Designing a Minibinder Against a Phage NTP Pyrophosphohydrolase

The target was a DR2231-like NTP pyrophosphohydrolase, or possibly one domain of it, from an uncultured Caudovirales phage.

Target sequence: MPLDVLMFQQACDQKPSPENAALYKSLMEEEFKEFIEAHWVKDDTEMLDGCMDLIWVTLGFCHMKGYDVQGAWDEVLRSNMAKVDPVTRKVTRREDGKILKPEGWKEPQLSKYTKKKLS

The starting design was a 94-residue minibinder: MSDEEQIYDLMREIARIARRRARRRRAFLWAAMARGVLHRITAADLRAVDDPADDADFYRKLRELRRVIRQSPPDPDELRFFRRFLRRVTRRYQ

Structure prediction before any mutation:
């Protein structure tokens, strides 16, 4: 998914820059408002369309900022799936329903993905 | 066909027209971004890419929606909800 959006942006000659990132931020705001309206009127087709567009422009914003979006996604995926028992394919819960973290579980660390290139 | 069903159908149509306009403007802005002229785009430039037929349809359906609500007033909670929808869509469309 992140690479699909990047390929589209490259095909459209959209290059990372503060100005282009700002446009994508405003598109994120607009898509969220459209989703909220679709939800209010119980329009499933428009809700799904809004969700897909919101995801698309959010990934686009991240690329315009120069983030390593695929790396960041993989780190979030690691942190979430580390909570899933590989045998049962279920999470473990406390008595109050809260999802337990395995021993040694670490918060996702995203700071290294905010730099596009290595020096 | 209930008046409530008609209200929701009109609201959906209104929101879809507004979304079509947003999509048309987005395509224009993406083209401006690719040409490096995004900083030059004005509100007048955006209005120039709007479809006049969609604009006319938006306001026609908005008038029809207001008429239906007036002729068959919903309960106070529903009326508050419909007015909130109208305010948001109208503000965003303008």
């Amino acid at each position: 998914m992140p690479l699909d959006v990047l390929m589209f942006q490259q095909a459209c000659d959209q290059k990372p820059s503060p100005e282009n990132a700002a446009l994508y931020k405003s598109l994120m705001e607009e898509e969220f408002k459209e989703f909220i309206e679709a939800h209010w009127v119980k329009d499933d087709t428009e809700m799904l369309d809004g969700c897909m567009d919101l995801i698309w422009v959010t990934l686009g914003f991240c690329h315009m900022k120069g983030y390593d979006v695929q790396g960041a996604w993989d780190e979030v995926l690691r942190s979430n799936m580390a909570k899933v028992d590989p045998v049962t394919r279920k999470v473990t819960r406390r008595e109050d329903g809260k999802i337990l973290k395995p021993e040694g579980w670490k918060e996702p660390q995203l700071s290294k993905y905010t730099k596009k290139k290595l020096s | 066909m209930s008046d409530e069903e008609q209200i929701y159908d009109l609201m959906r149509e209104i929101a879809r027209i507004a979304r079509r306009r947003a999509r048309r403007r987005r395509a224009f802005l993406w083209a401006a971004m690719a040409r490096g002229v995004l900083h030059r785009i004005t509100a007048a430039d955006l209005r120039a890419v709007d479809d006049p037929a969609d604009d006319a349809d938006f306001y026609r359906k908005l008038r029809e929606l207001r008429r239906v609500i007036r002729q068959s007033p919903p309960d106070p909670d529903e009326l508050r909800f419909f007015r909130r929808f109208l305010r948001r869509v109208t503000r965003r469309y303008q």

The site was mostly helical. It combined the target's acidic E30, E31, E34, E37, D43, E46, D49 and D53 with two more hydrophobic patches, one at L23, Y24 and L27 and another at W40 and V41. The binder approached it with helix 1, the following loop and helix 4.

All structures and binding outcomes here were computed, not measured. Each round made one replacement in the running best, initially the starting design, and was compared with it.

Round 1. Replacing L with A at position 38, in the binder's loop, came out behind in the prediction. The leucine had rested against the target's E19 and L23, and with alanine the complex could not be modelled reliably. The loss of nonpolar bulk was a likely cause.

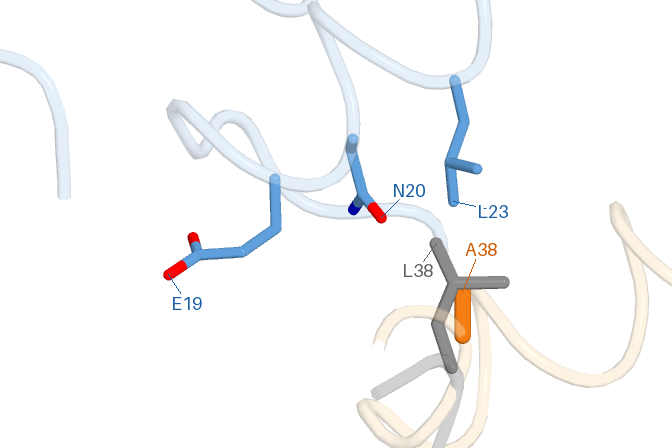
L to A at binder position 38 near target E19, N20 and L23, with the old side chain gray, the new one orange and target residues blue. These views use one predicted model apiece and draw its polar contacts as dashes; the discussion ignores those that don't recur across predictions.

Round 2. L to Q at the same loop position also fell behind, again without a dependable model of the complex. Glutamine is close to leucine in size, but its polar amide was probably a poor partner for the target's L23.

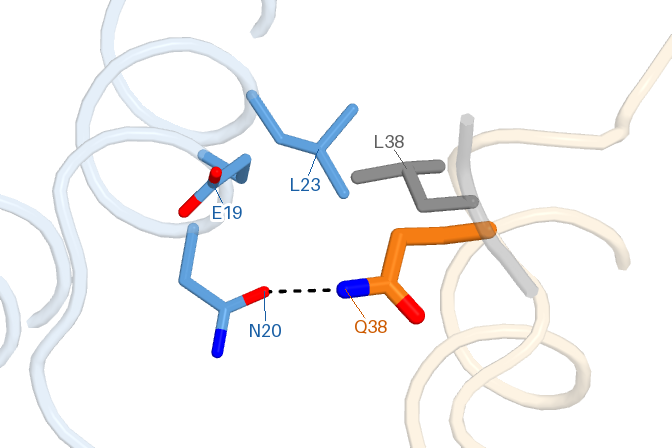
L to Q at binder position 38, near target E19, N20 and L23.

Round 3. With R to Q at position 19, in helix 1, the design came out behind. The arginine had formed salt bridges with the target's E31, E34, E46, D49 and D53. Glutamine apparently could not stand in for it within this acidic cluster, though the placement of the binder was too uncertain to show why.

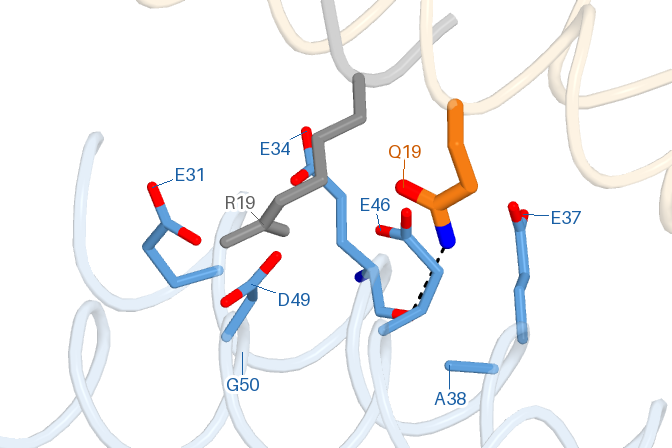
R to Q at binder position 19, near target E31, E34, E46 and D49.

Round 4. The prediction put R to H at position 92, in helix 4, behind the running best. Arginine had lain against the target's K33 and paired with E34 and E37. No trustworthy arrangement emerged for histidine, which is shorter and mostly uncharged and probably could not sustain those salt bridges.

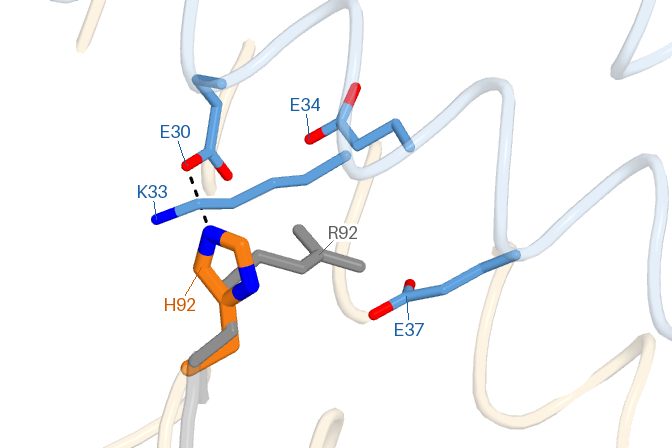
R to H at binder position 92, near target K33, E34 and E37.

Round 5. F to E at position 81, in helix 4, came out about level and was not kept. Like phenylalanine, the glutamate lay against the target's W40, and it added a hydrogen bond to that residue. An aromatic ring seemed unnecessary here.

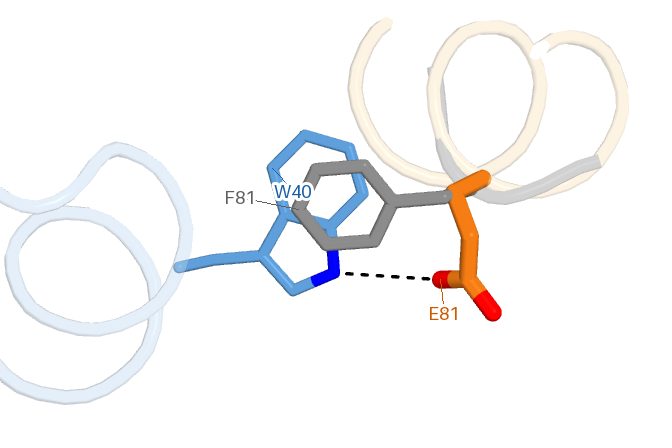
F to E at binder position 81, beside target W40.

Round 6. Replacing R with Y at position 88, in helix 4, left the design behind, with no reliably modelled complex. Arginine had leaned on the target's W40. A positive side chain can interact favorably with a tryptophan ring, and tyrosine may have forfeited that attraction.

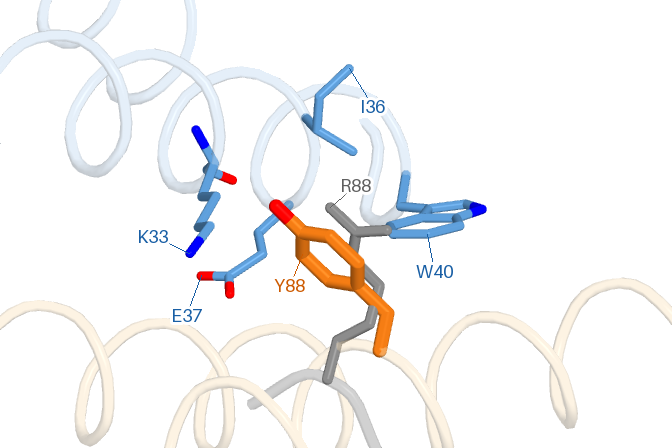
R to Y at binder position 88, near target K33, I36, E37 and W40.

Round 7. W to L at position 30, in helix 1, came out ahead in the prediction and became the running best. Tryptophan had contacted the target's F8, Y24 and L27 and hydrogen-bonded to Y24, whereas leucine kept only the packing with Y24 and L27. The smaller side chain may have fitted this patch more comfortably, despite reaching less of it.

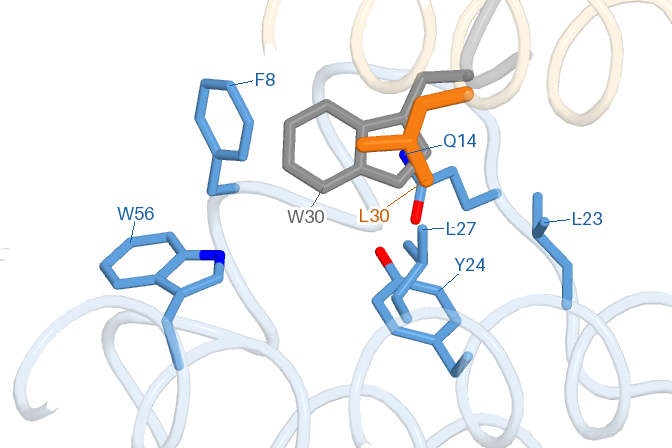
W to L at binder position 30, near target F8, Y24 and L27.

Round 8. M to A at position 33, in helix 1, fell behind the new running best. Methionine had stretched across the target's Q14, N20, L23 and Y24, while alanine only grazed N20 and L23. The lost packing presumably outweighed a salt bridge gained between binder R19 and target D49.

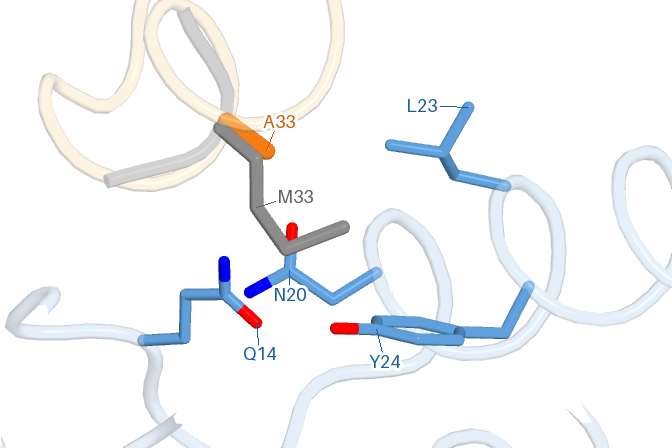
M to A at binder position 33, near target Q14, N20, L23 and Y24.

Round 9. The design with F to L at position 81 finished roughly even and was set aside. Leucine made only faint contact with the target's W40, while binder R19 and R23 gained salt bridges to target D49 and E31, respectively. Together with round 5, this suggested a tolerant position.

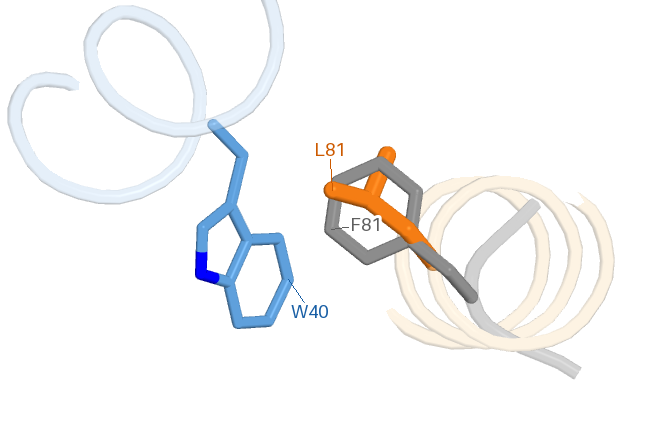
F to L at binder position 81, beside target W40.

Round 10. R to L at position 88 came out behind. Leucine still lay against the target's W40, so the contacts alone did not explain the result. Since both uncharged replacements here had lost ground, arginine's charge or long, flexible reach probably mattered.

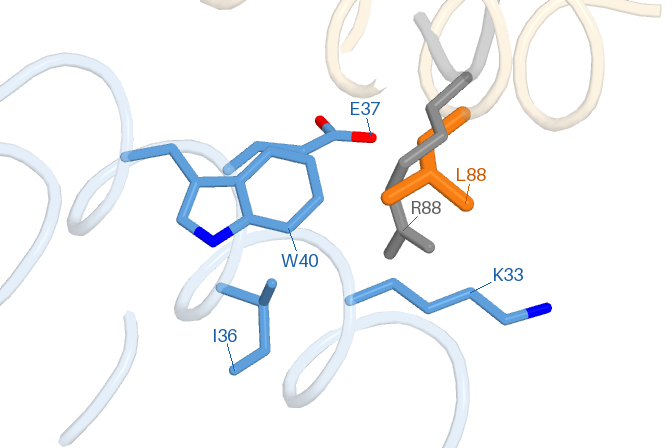
R to L at binder position 88, near target K33, I36, E37 and W40.

Round 11. R to H at position 19 came out about even, and arginine stayed. Histidine gave up the salt bridges but remained against the target's E34 and hydrogen-bonded to E37 and E46. Binder R23 meanwhile switched from target D53 to E46. These new interactions may have compensated in a way that glutamine could not in round 3.

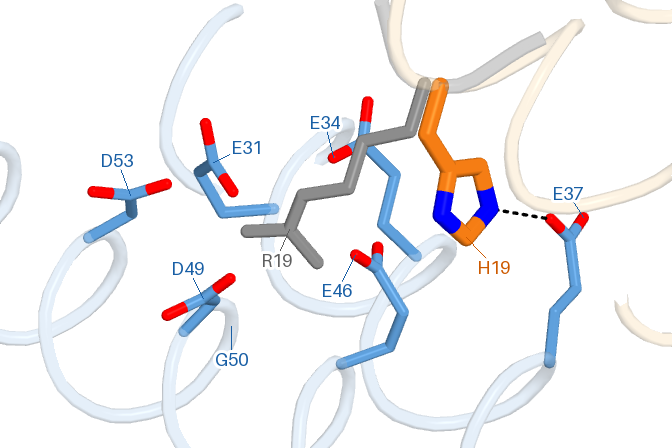
R to H at binder position 19, near target E31, E34, E37, E46 and D53.

Round 12. With A to G at position 34, in helix 1, the design came out far ahead in the prediction, and the replacement was carried forward. Both residues merely brushed the target's C12 and D13, so the contacts did not account for the gain. Removing the methyl group may have allowed a closer approach or freed the backbone near the loop.

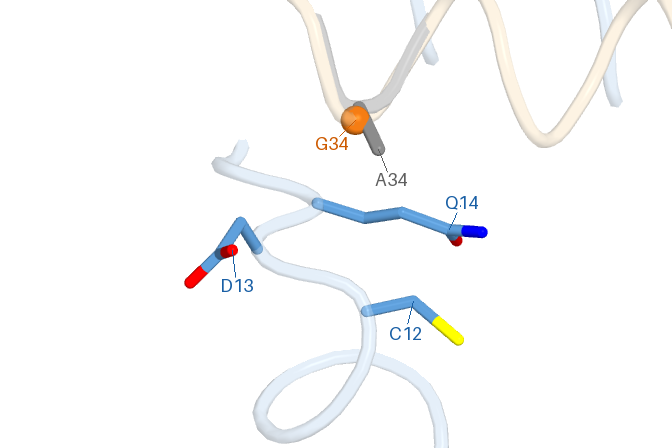
A to G at binder position 34, near target C12, D13 and Q14.

Round 13. L to R at position 29, in helix 1, moved ahead and joined the running best. Arginine preserved leucine's contact with the target's L23 and added a salt bridge to E30, against which binder R26 also settled. This apparently outweighed the loss of the salt bridges from binder R16 to target E46 and binder R26 to target D53, and of the backbone hydrogen bond from binder H39 to target E19.

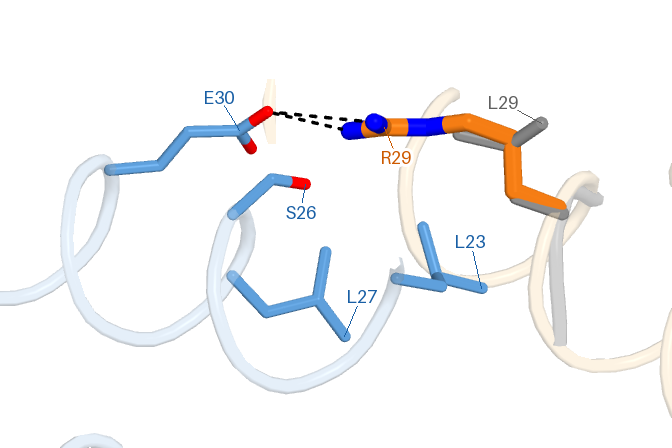
L to R at binder position 29, near target L23, S26, L27 and E30.

Round 14. R to N at position 29 came out far behind. Asparagine still touched the target's L23, but the salt bridge to E30 vanished, as did binder R26's packing there. Hydrogen bonds gained by binder R19 and H39 did not make up the difference. The position seemed to favor a side chain both long and positive.

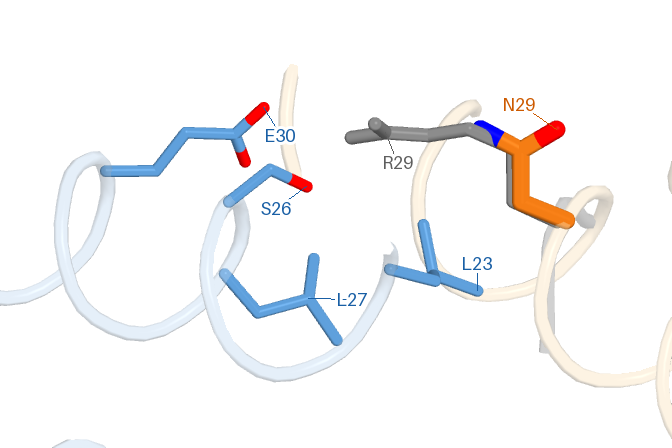
R to N at binder position 29, near target L23, S26, L27 and E30.

Round 15. The prediction changed little with R to V at position 84, in helix 4, so arginine remained. Both side chains rested on the target's W40. Unlike position 88, this position appeared to need no charge.

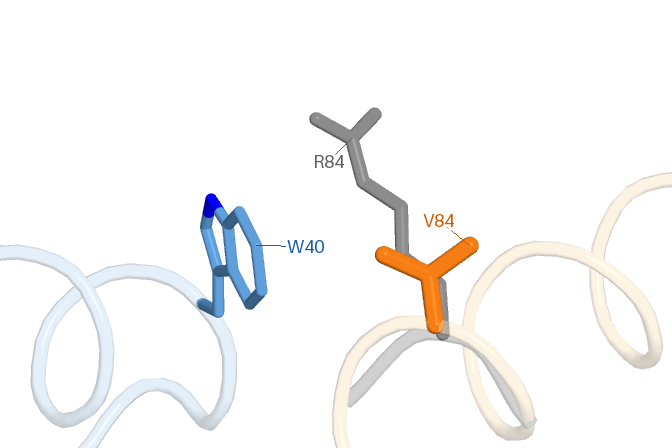
R to V at binder position 84, beside target W40.

Round 16. L to W at position 38 finished about level and was not adopted. Tryptophan retained the contacts with the target's E19 and L23 and added a hydrogen bond to N20. Binder R26 gained packing with target E31, while binder R19 lost it with target E34 and D49. Alongside rounds 1 and 2, this suggested a need for hydrophobic bulk more than for one particular shape.

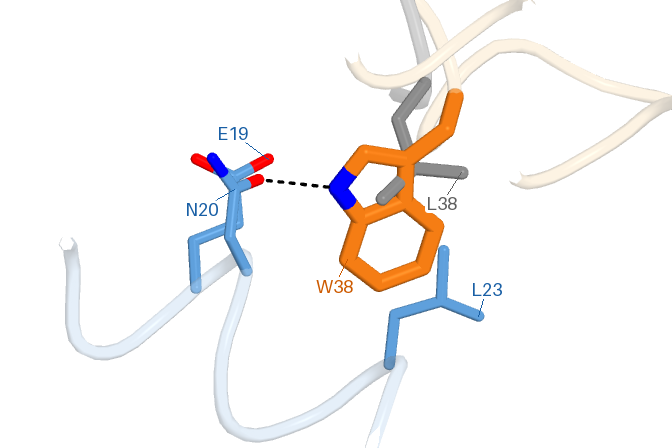
L to W at binder position 38, near target E19, N20 and L23.

Round 17. F to V at position 85, in helix 4, left the design about where it was, and phenylalanine stayed. Valine kept contact with the target's W40 but not V41. Binder R84 also left W40, while binder R92 drew closer to target E34 and E37, perhaps offsetting those losses.

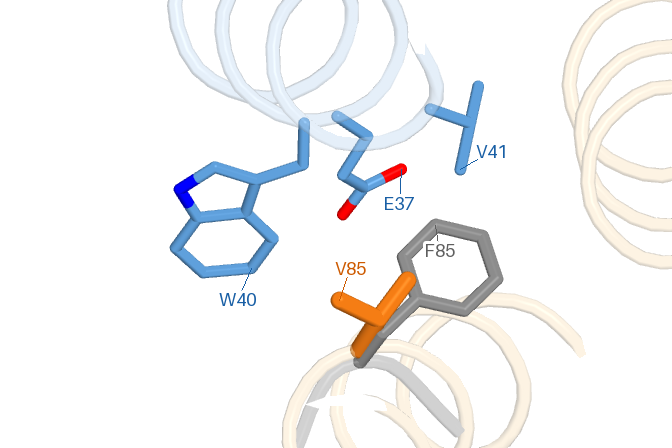
F to V at binder position 85, near target E37, W40 and V41.

Round 18. R to A at position 16, in helix 1, came out behind in the prediction. Arginine had paired with the target's D43 and lain against E46, whereas alanine made no lasting contact. Binder R19 also lost its salt bridges to target E31 and D53, despite new packing with E46, and binder H39 regained its hydrogen bond. R16 may therefore have helped hold its neighbor in place.

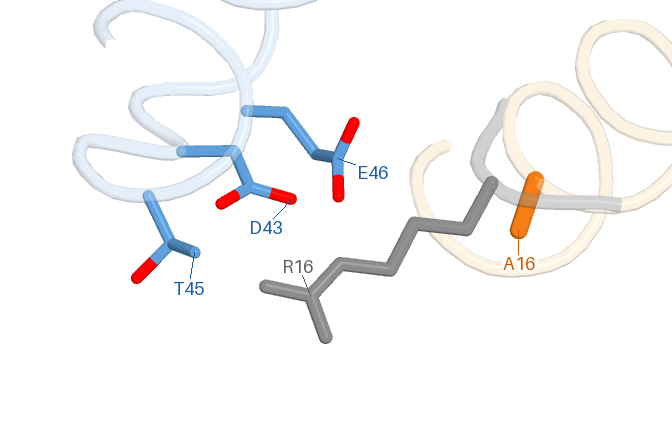
R to A at binder position 16, near target D43, T45 and E46.

The best design overall was that of round 13, combining W to L at position 30, A to G at position 34 and L to R at position 29. It came out far ahead of the start in the prediction, with a confidently modelled interface.

Final sequence: MSDEEQIYDLMREIARIARRRARRRRAFRLAAMGRGVLHRITAADLRAVDDPADDADFYRKLRELRRVIRQSPPDPDELRFFRRFLRRVTRRYQ

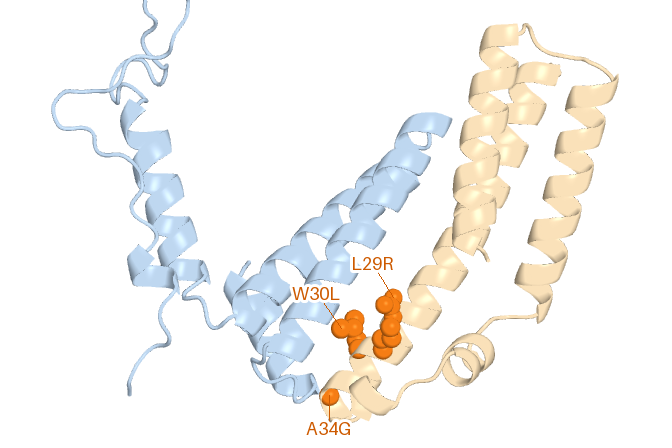
The final complex, with the target pale blue, the binder pale orange and the side chains that differ from the start as orange spheres.

Against this target, the predictions favored arginines facing the acidic surface: binder position 16 toward target D43, position 29 toward E30, and position 92 toward E34 and E37. Binder position 19, amid the central acidic cluster, accepted arginine or histidine but not glutamine. Binder R23 and R26 added salt bridges but were never varied.

Around the target's L23, Y24 and L27, the predictions favored fitted hydrophobic side chains on the binder: leucine over tryptophan at position 30, methionine over alanine at 33, and leucine or tryptophan at 38. Glycine was strongly preferred to alanine at binder position 34. Beside the target's W40, arginine was favored at binder position 88, while 81, 84 and 85 tolerated the replacements tried. The changes to avoid were shortening binder positions 16, 29 or 33, making 38 small or polar, and removing the positive charge at 88 or 92.